User: The target is prefoldin subunit 5 from Porphyridiaceae.

Target sequence: MASPDPGSISLGSLSIEQLQQLRQAGQQELEFLNQSVAQLQNAVDRLQSSRSCAMEYSNLQQDNPLMVPLTSSIYVEGVVKNDQILLVDLGTGYFAERTPEQAAEYFKRRVVTVKEQIEKASSALSQKRQHVEAVTIVLQRKVALSAQQS

Starting binder: MLVEVEVKSRREARRLLRLLKAAVEEHRREGLPVFARKGDDVLTLYLSDGVLFPLTIEFRFPDPEDAEEVFGELEPDVVERDDGVVRARRSR

Structure prediction before any mutation:
Amino acid sequence: MASPDPGSISLGSLSIEQLQQLRQAGQQELEFLNQSVAQLQNAVDRLQSSRSCAMEYSNLQQDNPLMVPLTSSIYVEGVVKNDQILLVDLGTGYFAERTPEQAAEYFKRRVVTVKEQIEKASSALSQKRQHVEAVTIVLQRKVALSAQQS
Amino acid sequence: MLVEVEVKSRREARRLLRLLKAAVEEHRREGLPVFARKGDDVLTLYLSDGVLFPLTIEFRFPDPEDAEEVFGELEPDVVERDDGVVRARRSR
């Protein structure tokens, strides 16, 4: 829409077609934000699972036999040797050797960072949802008024 | 977690190679890296869950030639260890 109003624009001054386009664009942005939040929550879940795994390593007994999973369906026989060194992915192809305590602290910090991103995305989602709701309400009123005309 | 797997014979090494090839293919299909480092008679495999390498497996072979054969045919992404940091390089 390229027709500017002088001063300011309110939703009430837009045509039905303009409101429909604004609602559709807002709904598309809501879908993108929902997908973004879901992806960030999956990342938090993975980080928390890795933190729990790192914290539980001190419970392993040396020289215990176990079936080592190479995949969900492929196992080989092995023996637990050293449970004090974990390899942590730092990103960009670099990994660091860390103790379980160091790895757990690293994942704790990563969880905080990602949760902050979730809060920002959730705030944006809430604000956009309120905007789309407002557009929808004005659109419905204009459609109802149009139907009353004879 | 560090786990040792003893490979007692050349026959076991060849059987292991088939299993490792299948495992590497499955991990790559899922977009998960598989890194390896070779010592004299040891192959160290790092399996990732996407964030952490919770499982580090040392395969100890009866002699260095068996380890070399498995490593060469597996064609893993190679890692270098330096001062507590492991660097991964893609095989290209």
């Amino acid at each position: 829409m390229a027709s500017p109003d002088p001063g300011s624009i309110s939703l009430g001054s837009l045509s039905i077609e303009q409101l429909q386009q604004l609602r559709q664009a807002g709904q598309q942005e809501l879908e993108f934000l929902n997908q973004s939040v879901a992806q960030l929550q999956n990342a938090v879940d993975r980080l928390q699972s890795s933190r729990s795994c790192a914290m539980e390593y001190s419970n392993l007994q040396q020289d215990n036999p176990l079936m080592v999973p190479l995949t969900s369906s492929i196992y080989v026989e092995g023996v637990v040797k050293n449970d004090q060194i974990l390899l942590v992915d730092l990103g960009t192809g670099y990994f660091a050797e860390r103790t379980p305590e160091q790895a757990a602290e690293y994942f704790k910090r990563r969880v905080v960072t990602v949760k902050e991103q979730i809060e920002k995305a959730s705030s944006a989602l809430s604000q956009k949802r309120q905007h789309v709701e407002a557009v929808t309400i004005v659109l419905q009123r204009k459609v109802a008024l149009s139907a009353q005309q004879s | 977690m560090l786990v040792e797997v003893e490979v007692k014979s050349r026959r076991e090494a060849r059987r292991l190679l088939r299993l490792l090839k299948a495992a590497v293919e499955e991990h790559r299909r899922e977009g998960l890296p598989v890194f390896a480092r070779k010592g004299d008679d040891v192959l160290t495999l790092y399996l990732s869950d996407g964030v952490l390498f919770p499982l580090t497996i040392e395969f100890r072979f009866p002699d260095p030639e068996d380890a070399e054969e498995v490593f060469g045919e597996l064609e893993p992404d190679v890692v270098e260890r330096d001062d507590g940091v492991v660097r991964a390089r893609r095989s290209r």

All structures and binding effects here are computed, not measured.

The first variant carries E12S, H27Y and R87K. The binder's E12 makes no lasting target contact, while H27 rests on target T71 and R87 on target Y94. How does it fare against the starting design?

Reply: It is predicted to fare about equally, so the start remains the incumbent. S12 stays clear of the target, and K87 keeps the Y94 contact. Y27 still meets T71 and adds a hydrogen bond to the target's L70 backbone, with no net benefit.

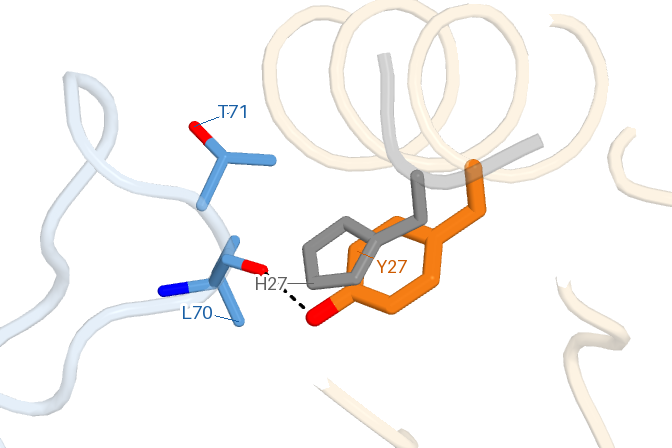
H27Y beside target L70 and T71, with the old side chain gray, the new one orange and target residues blue. These views use one predicted model apiece and draw its polar contacts as dashes; only those that persist from model to model count as bonds in the text.

User: The binder's L2, in strand 1, touches target K81 and N82 and forms backbone hydrogen bonds with them. Is L2R expected to increase affinity?

Reply: No change is expected, and the incumbent stays. R2 gains a salt bridge to target D83 but loses N82, and binder V3 and V51 shed contacts. These changes may cancel.

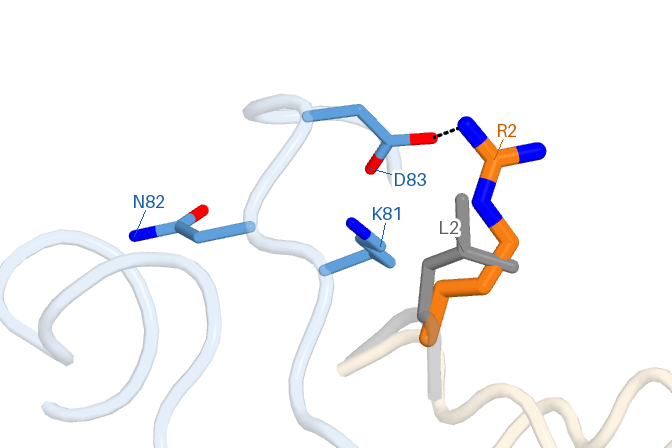
L2R with target K81, N82 and D83.

User: L47, in binder strand 3, lies against target L70. Is L47I worth pursuing?

Reply: Not for binding, which is predicted to be unchanged. I47 keeps the L70 contact, so either hydrophobic shape seems to serve.

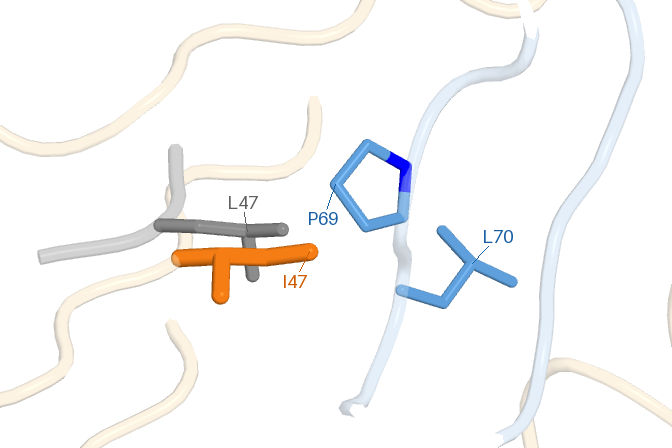
L47I near target P69 and L70.

User: Next come F53L and A88V. The binder's loop residue F53 touches target L87 and F95, with a backbone bond to L87. A88, in strand 6, touches F95 and bonds to the target's G93 backbone. How does this pair compare with the incumbent?

Reply: It fares far better in the predictions and becomes the incumbent. L53 trades the old contacts for a largely hydrophobic pocket formed by target S50, C53, A54, Y57, L86, V88 and F107. Its binder neighbor L52 gains hydrogen bonds to target S50 and D89, while the binder's V88 keeps alanine's partners. Burying leucine in that pocket is a plausible cause, though the two mutations are not tested separately.

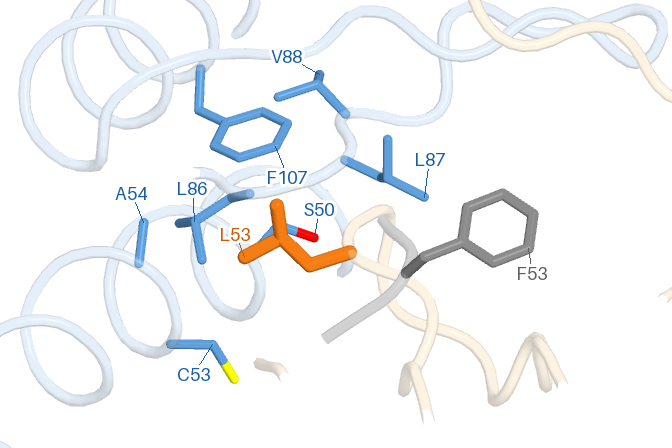
F53L among target S50, C53, A54, L86, L87, V88 and F107.

User: A22, in binder helix 1, grazes target I74, and R87 lies along target Y94. Should A22V with R87W raise affinity?

Reply: No, a decrease is expected, and both are dropped. V22 meets I74 more fully, but W87 only brushes target G93 and Y94, and binder R60 comes near the like-charged target K81. Weaker packing or repulsion could be responsible.

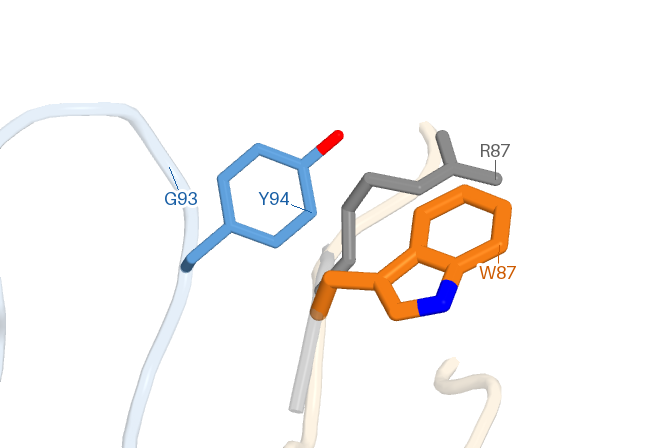
R87W beside target G93 and Y94.

User: Consider V5R, L55W and R87N. Binder V5 skims target V76, E77 and G78, L55 skims target V68 and P69, and R87 contacts Y94. Is this variant worth pursuing?

Reply: No, it is predicted to bind worse. R5 hydrogen-bonds to the target's E77 backbone, W55 spreads over target Y57, L66, V68 and P69, and N87 retains Y94. Binder L20 loses target L70, but the contacts mostly grow and do not explain the decline.

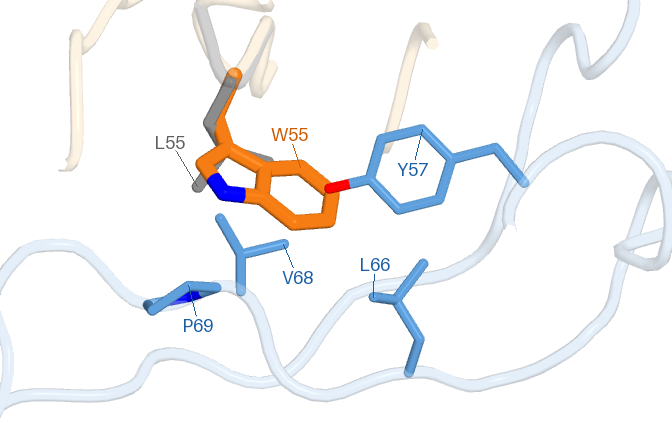
L55W with target Y57, L66, V68 and P69.

User: The binder's N-terminal M1 leans on target Y57. How does M1I fare?

Reply: About equally, by prediction, so M1 stays. I1 keeps Y57, reaches target N82 and L86, and forms a backbone bond with target I85. Extra contacts at a potentially mobile chain end may be worth little.

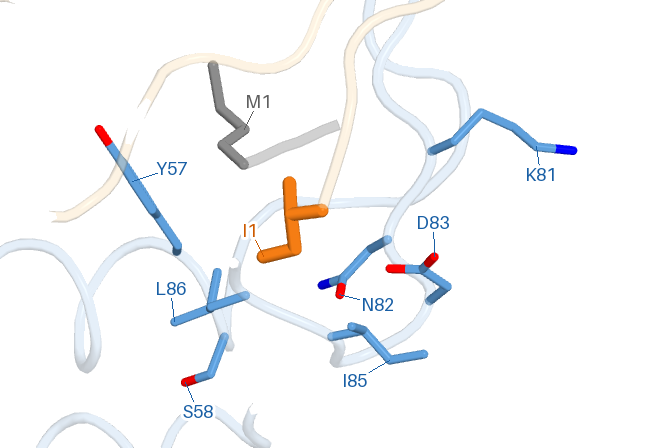
M1I near target Y57, N82, I85 and L86.

User: The binder's E4 forms a backbone bond with target V79 and rests against target K81, while L55 lightly contacts V68 and P69. Are E4Q and L55I together expected to increase affinity?

Reply: No, a decrease is expected. Q4 keeps the same partners but removes a negative charge beside K81, and I55 brushes only V68. Either change could contribute, and neither is kept.

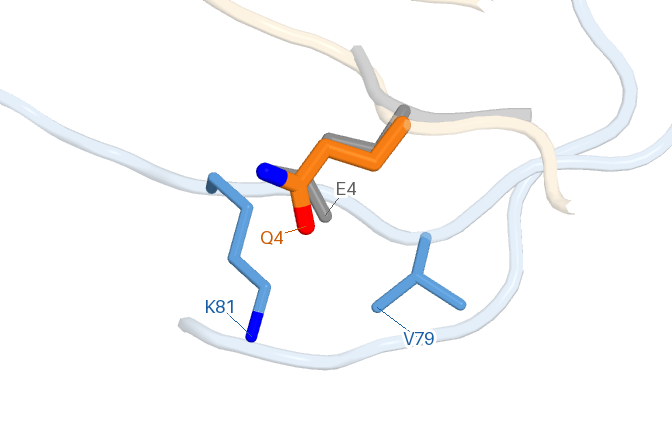
E4Q beside target V79 and K81.

User: Now take E4Y, L20F and R81Y. Binder E4 meets V79 and K81, L20 touches target L70, and R81, in strand 5, forms a salt bridge with target E97. Is the combination worth pursuing?

Reply: No, its modelled binding is worse. Y4 and F20 keep their partners, and Y81 touches and hydrogen-bonds to E97. Losing charges that complement the target's K81 and E97 may be the cost, though the bulkier F20 could also matter.

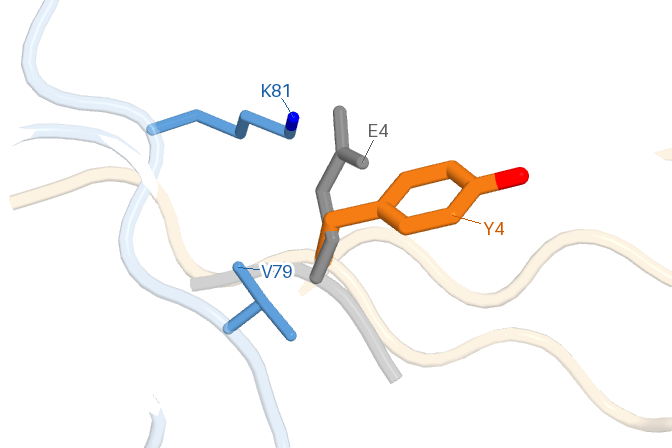
E4Y beside target V79 and K81.

User: A23, in binder helix 1, sits against target L70. How does A23Q compare with the incumbent?

Reply: It is predicted to fare worse, so alanine stays. Q23 touches L70 and hydrogen-bonds to its backbone, but binder L47 loses L70 and binder E26 loses target T71. The longer, polar side chain probably disturbs a close hydrophobic fit.

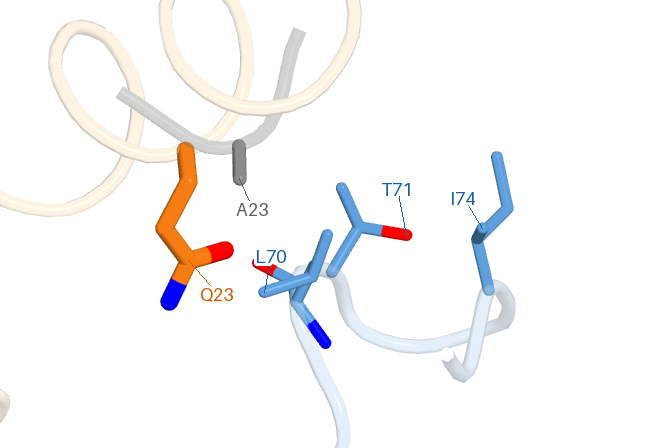
A23Q with target L70, T71 and I74.

User: Another variant combines E4M, L53E and R81W. Binder E4 lies by V79 and K81, L53 occupies the pocket near target Y57 and F107, and R81 pairs with E97. Is higher affinity expected?

Reply: No, a large decrease is expected, and the variant is discarded. E53 leaves the pocket and merely grazes target L87, while binder L52 loses its bond to S50. M4 keeps V79 but loses K81, and W81 makes only faint contact with E97. The cost of burying a carboxylate likely keeps E53 out, although all three mutations may share the blame.

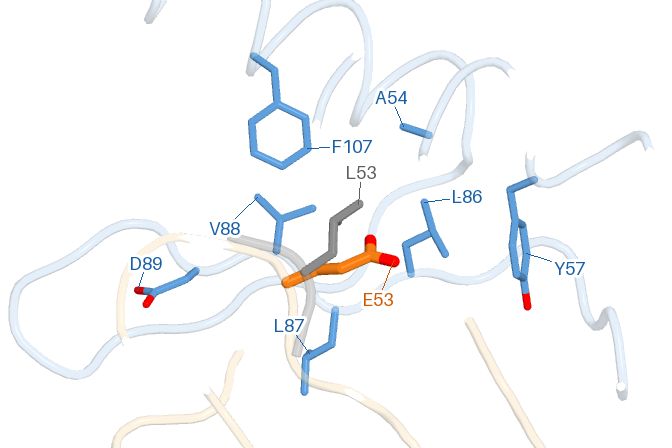
L53E near target A54, Y57, L86, L87, V88 and F107.

User: The binder's loop residue G84 makes a backbone hydrogen bond with target E97. Is G84K worth pursuing?

Reply: Not for binding, where no change is predicted. K84 has no persistent target contact, which suggests that the glycine's bond is dispensable. The incumbent stands.

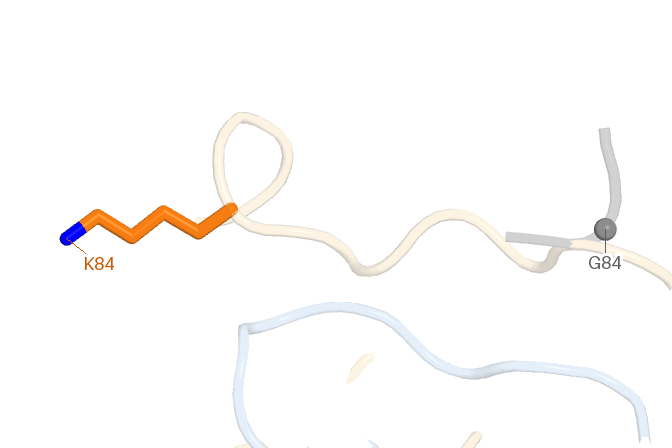
G84K, with the old binder laid onto the new pose and no target residue close enough to draw.

User: What about L2R on the incumbent carrying F53L and A88V? Here binder L2 touches target K81 and bonds to its backbone. How does the variant fare?

Reply: It is predicted to fare better and becomes the incumbent. R2 holds both K81 interactions and adds a salt bridge to target D83. Binder E4 also forms a salt bridge with K81, and M1 reaches target L66. The same mutation is neutral on the starting design, perhaps because there it sacrifices N82 contacts that this incumbent already lacks.

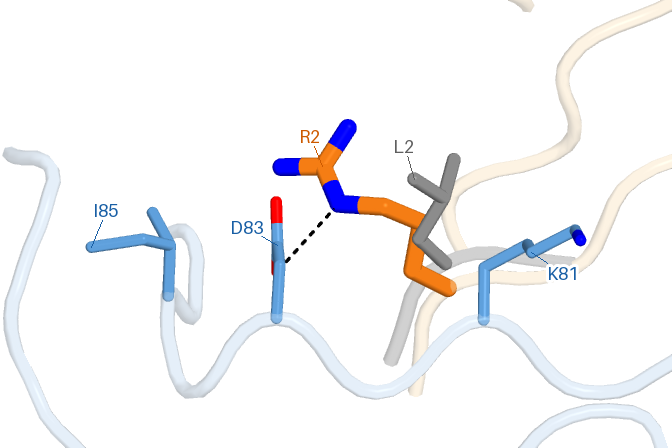
L2R with target K81, D83 and I85.

User: Next are P54L, E68D and V86Y. The binder's loop residue P54 and strand 6 residue V86 both touch target L87 and F95, and V86 bonds to the F95 backbone. E68, in helix 2, has no stable target contact. Should affinity increase?

Reply: Yes, an increase is expected, and all three carry forward. L54 keeps proline's contacts and adds a backbone bond with L87, plausibly because leucine has the backbone NH that proline lacks. Y86 keeps valine's interactions and also touches and hydrogen-bonds to E97. D68 stays off the interface, so the other two are likelier contributors, though none is isolated.

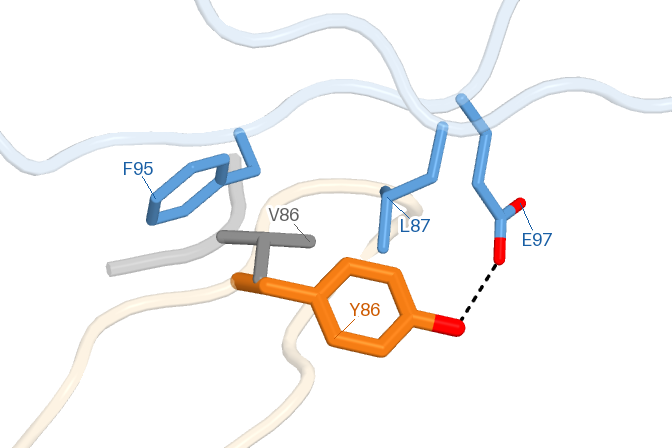
V86Y with target L87, F95 and E97.

User: Binder E26 rests on target T71, and V51 on target S49 and S50. Is E26Q with V51I worth pursuing?

Reply: Not for binding, as the prediction is about the same. Q26 keeps T71, and I51 shifts along the target helix to S50 and C53. These conservative swaps seem tolerated, but the incumbent remains.

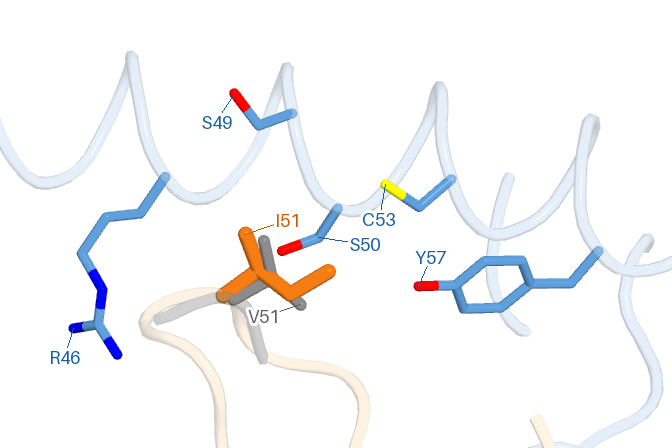
V51I near target R46, S49, S50, C53 and Y57.

User: A67, in binder helix 2, makes no sustained contact with the target. How does A67V fare?

Reply: About equally in the predictions, so it is not kept. V67 also stays off the target, which probably explains the lack of effect.

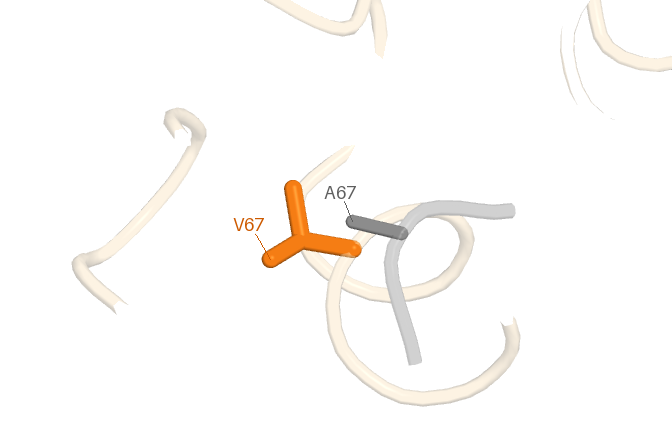
A67V, with no target residue close enough to draw.

User: Which design is best overall?

Reply: The one carrying L2R, F53L, P54L, E68D, V86Y and A88V. It is predicted to bind far better than the start, with a confidently modelled interface.

Final binder: MRVEVEVKSRREARRLLRLLKAAVEEHRREGLPVFARKGDDVLTLYLSDGVLLLLTIEFRFPDPEDADEVFGELEPDVVERDDGVYRVRRSR

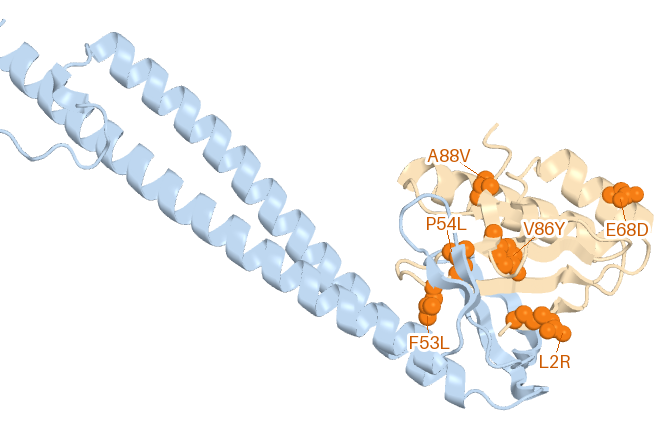
The whole final complex, with the target pale blue, the binder pale orange and side chains that differ from the start as orange spheres.

User: What does this target want from a binder?

Reply: The predictions favor a hydrophobic anchor flanked by backbone pairing. Leucine at binder position 53 fills the pocket lined by target C53, A54, Y57, L86, V88 and F107. Beside it, binder L52 and L54 bond to the target's D89 and L87 backbones. Binder positions 2 and 4 pair with target K81 and V79, and position 86 with target F95.

Around the target's L87 and F95, the favored binder side chains are nonpolar or aromatic: F35, Y46, L54, Y86 and V88. Against target L70, they are a small A23 and an aliphatic residue at 47. Complementary charge also appears useful, with binder E4 near target K81, binder R81 near target E97, and binder R2 near target D83, although that last salt bridge is absent from the final model.

The predictions argue against glutamine at binder position 23 and, less directly, against a negative charge at 53, removing the charges at 4 and 81, or putting tryptophan or asparagine at 87. That indirect evidence comes from variants with several mutations. Extra contacts alone are no guarantee of better predicted binding, especially when they displace a neighbor's packing.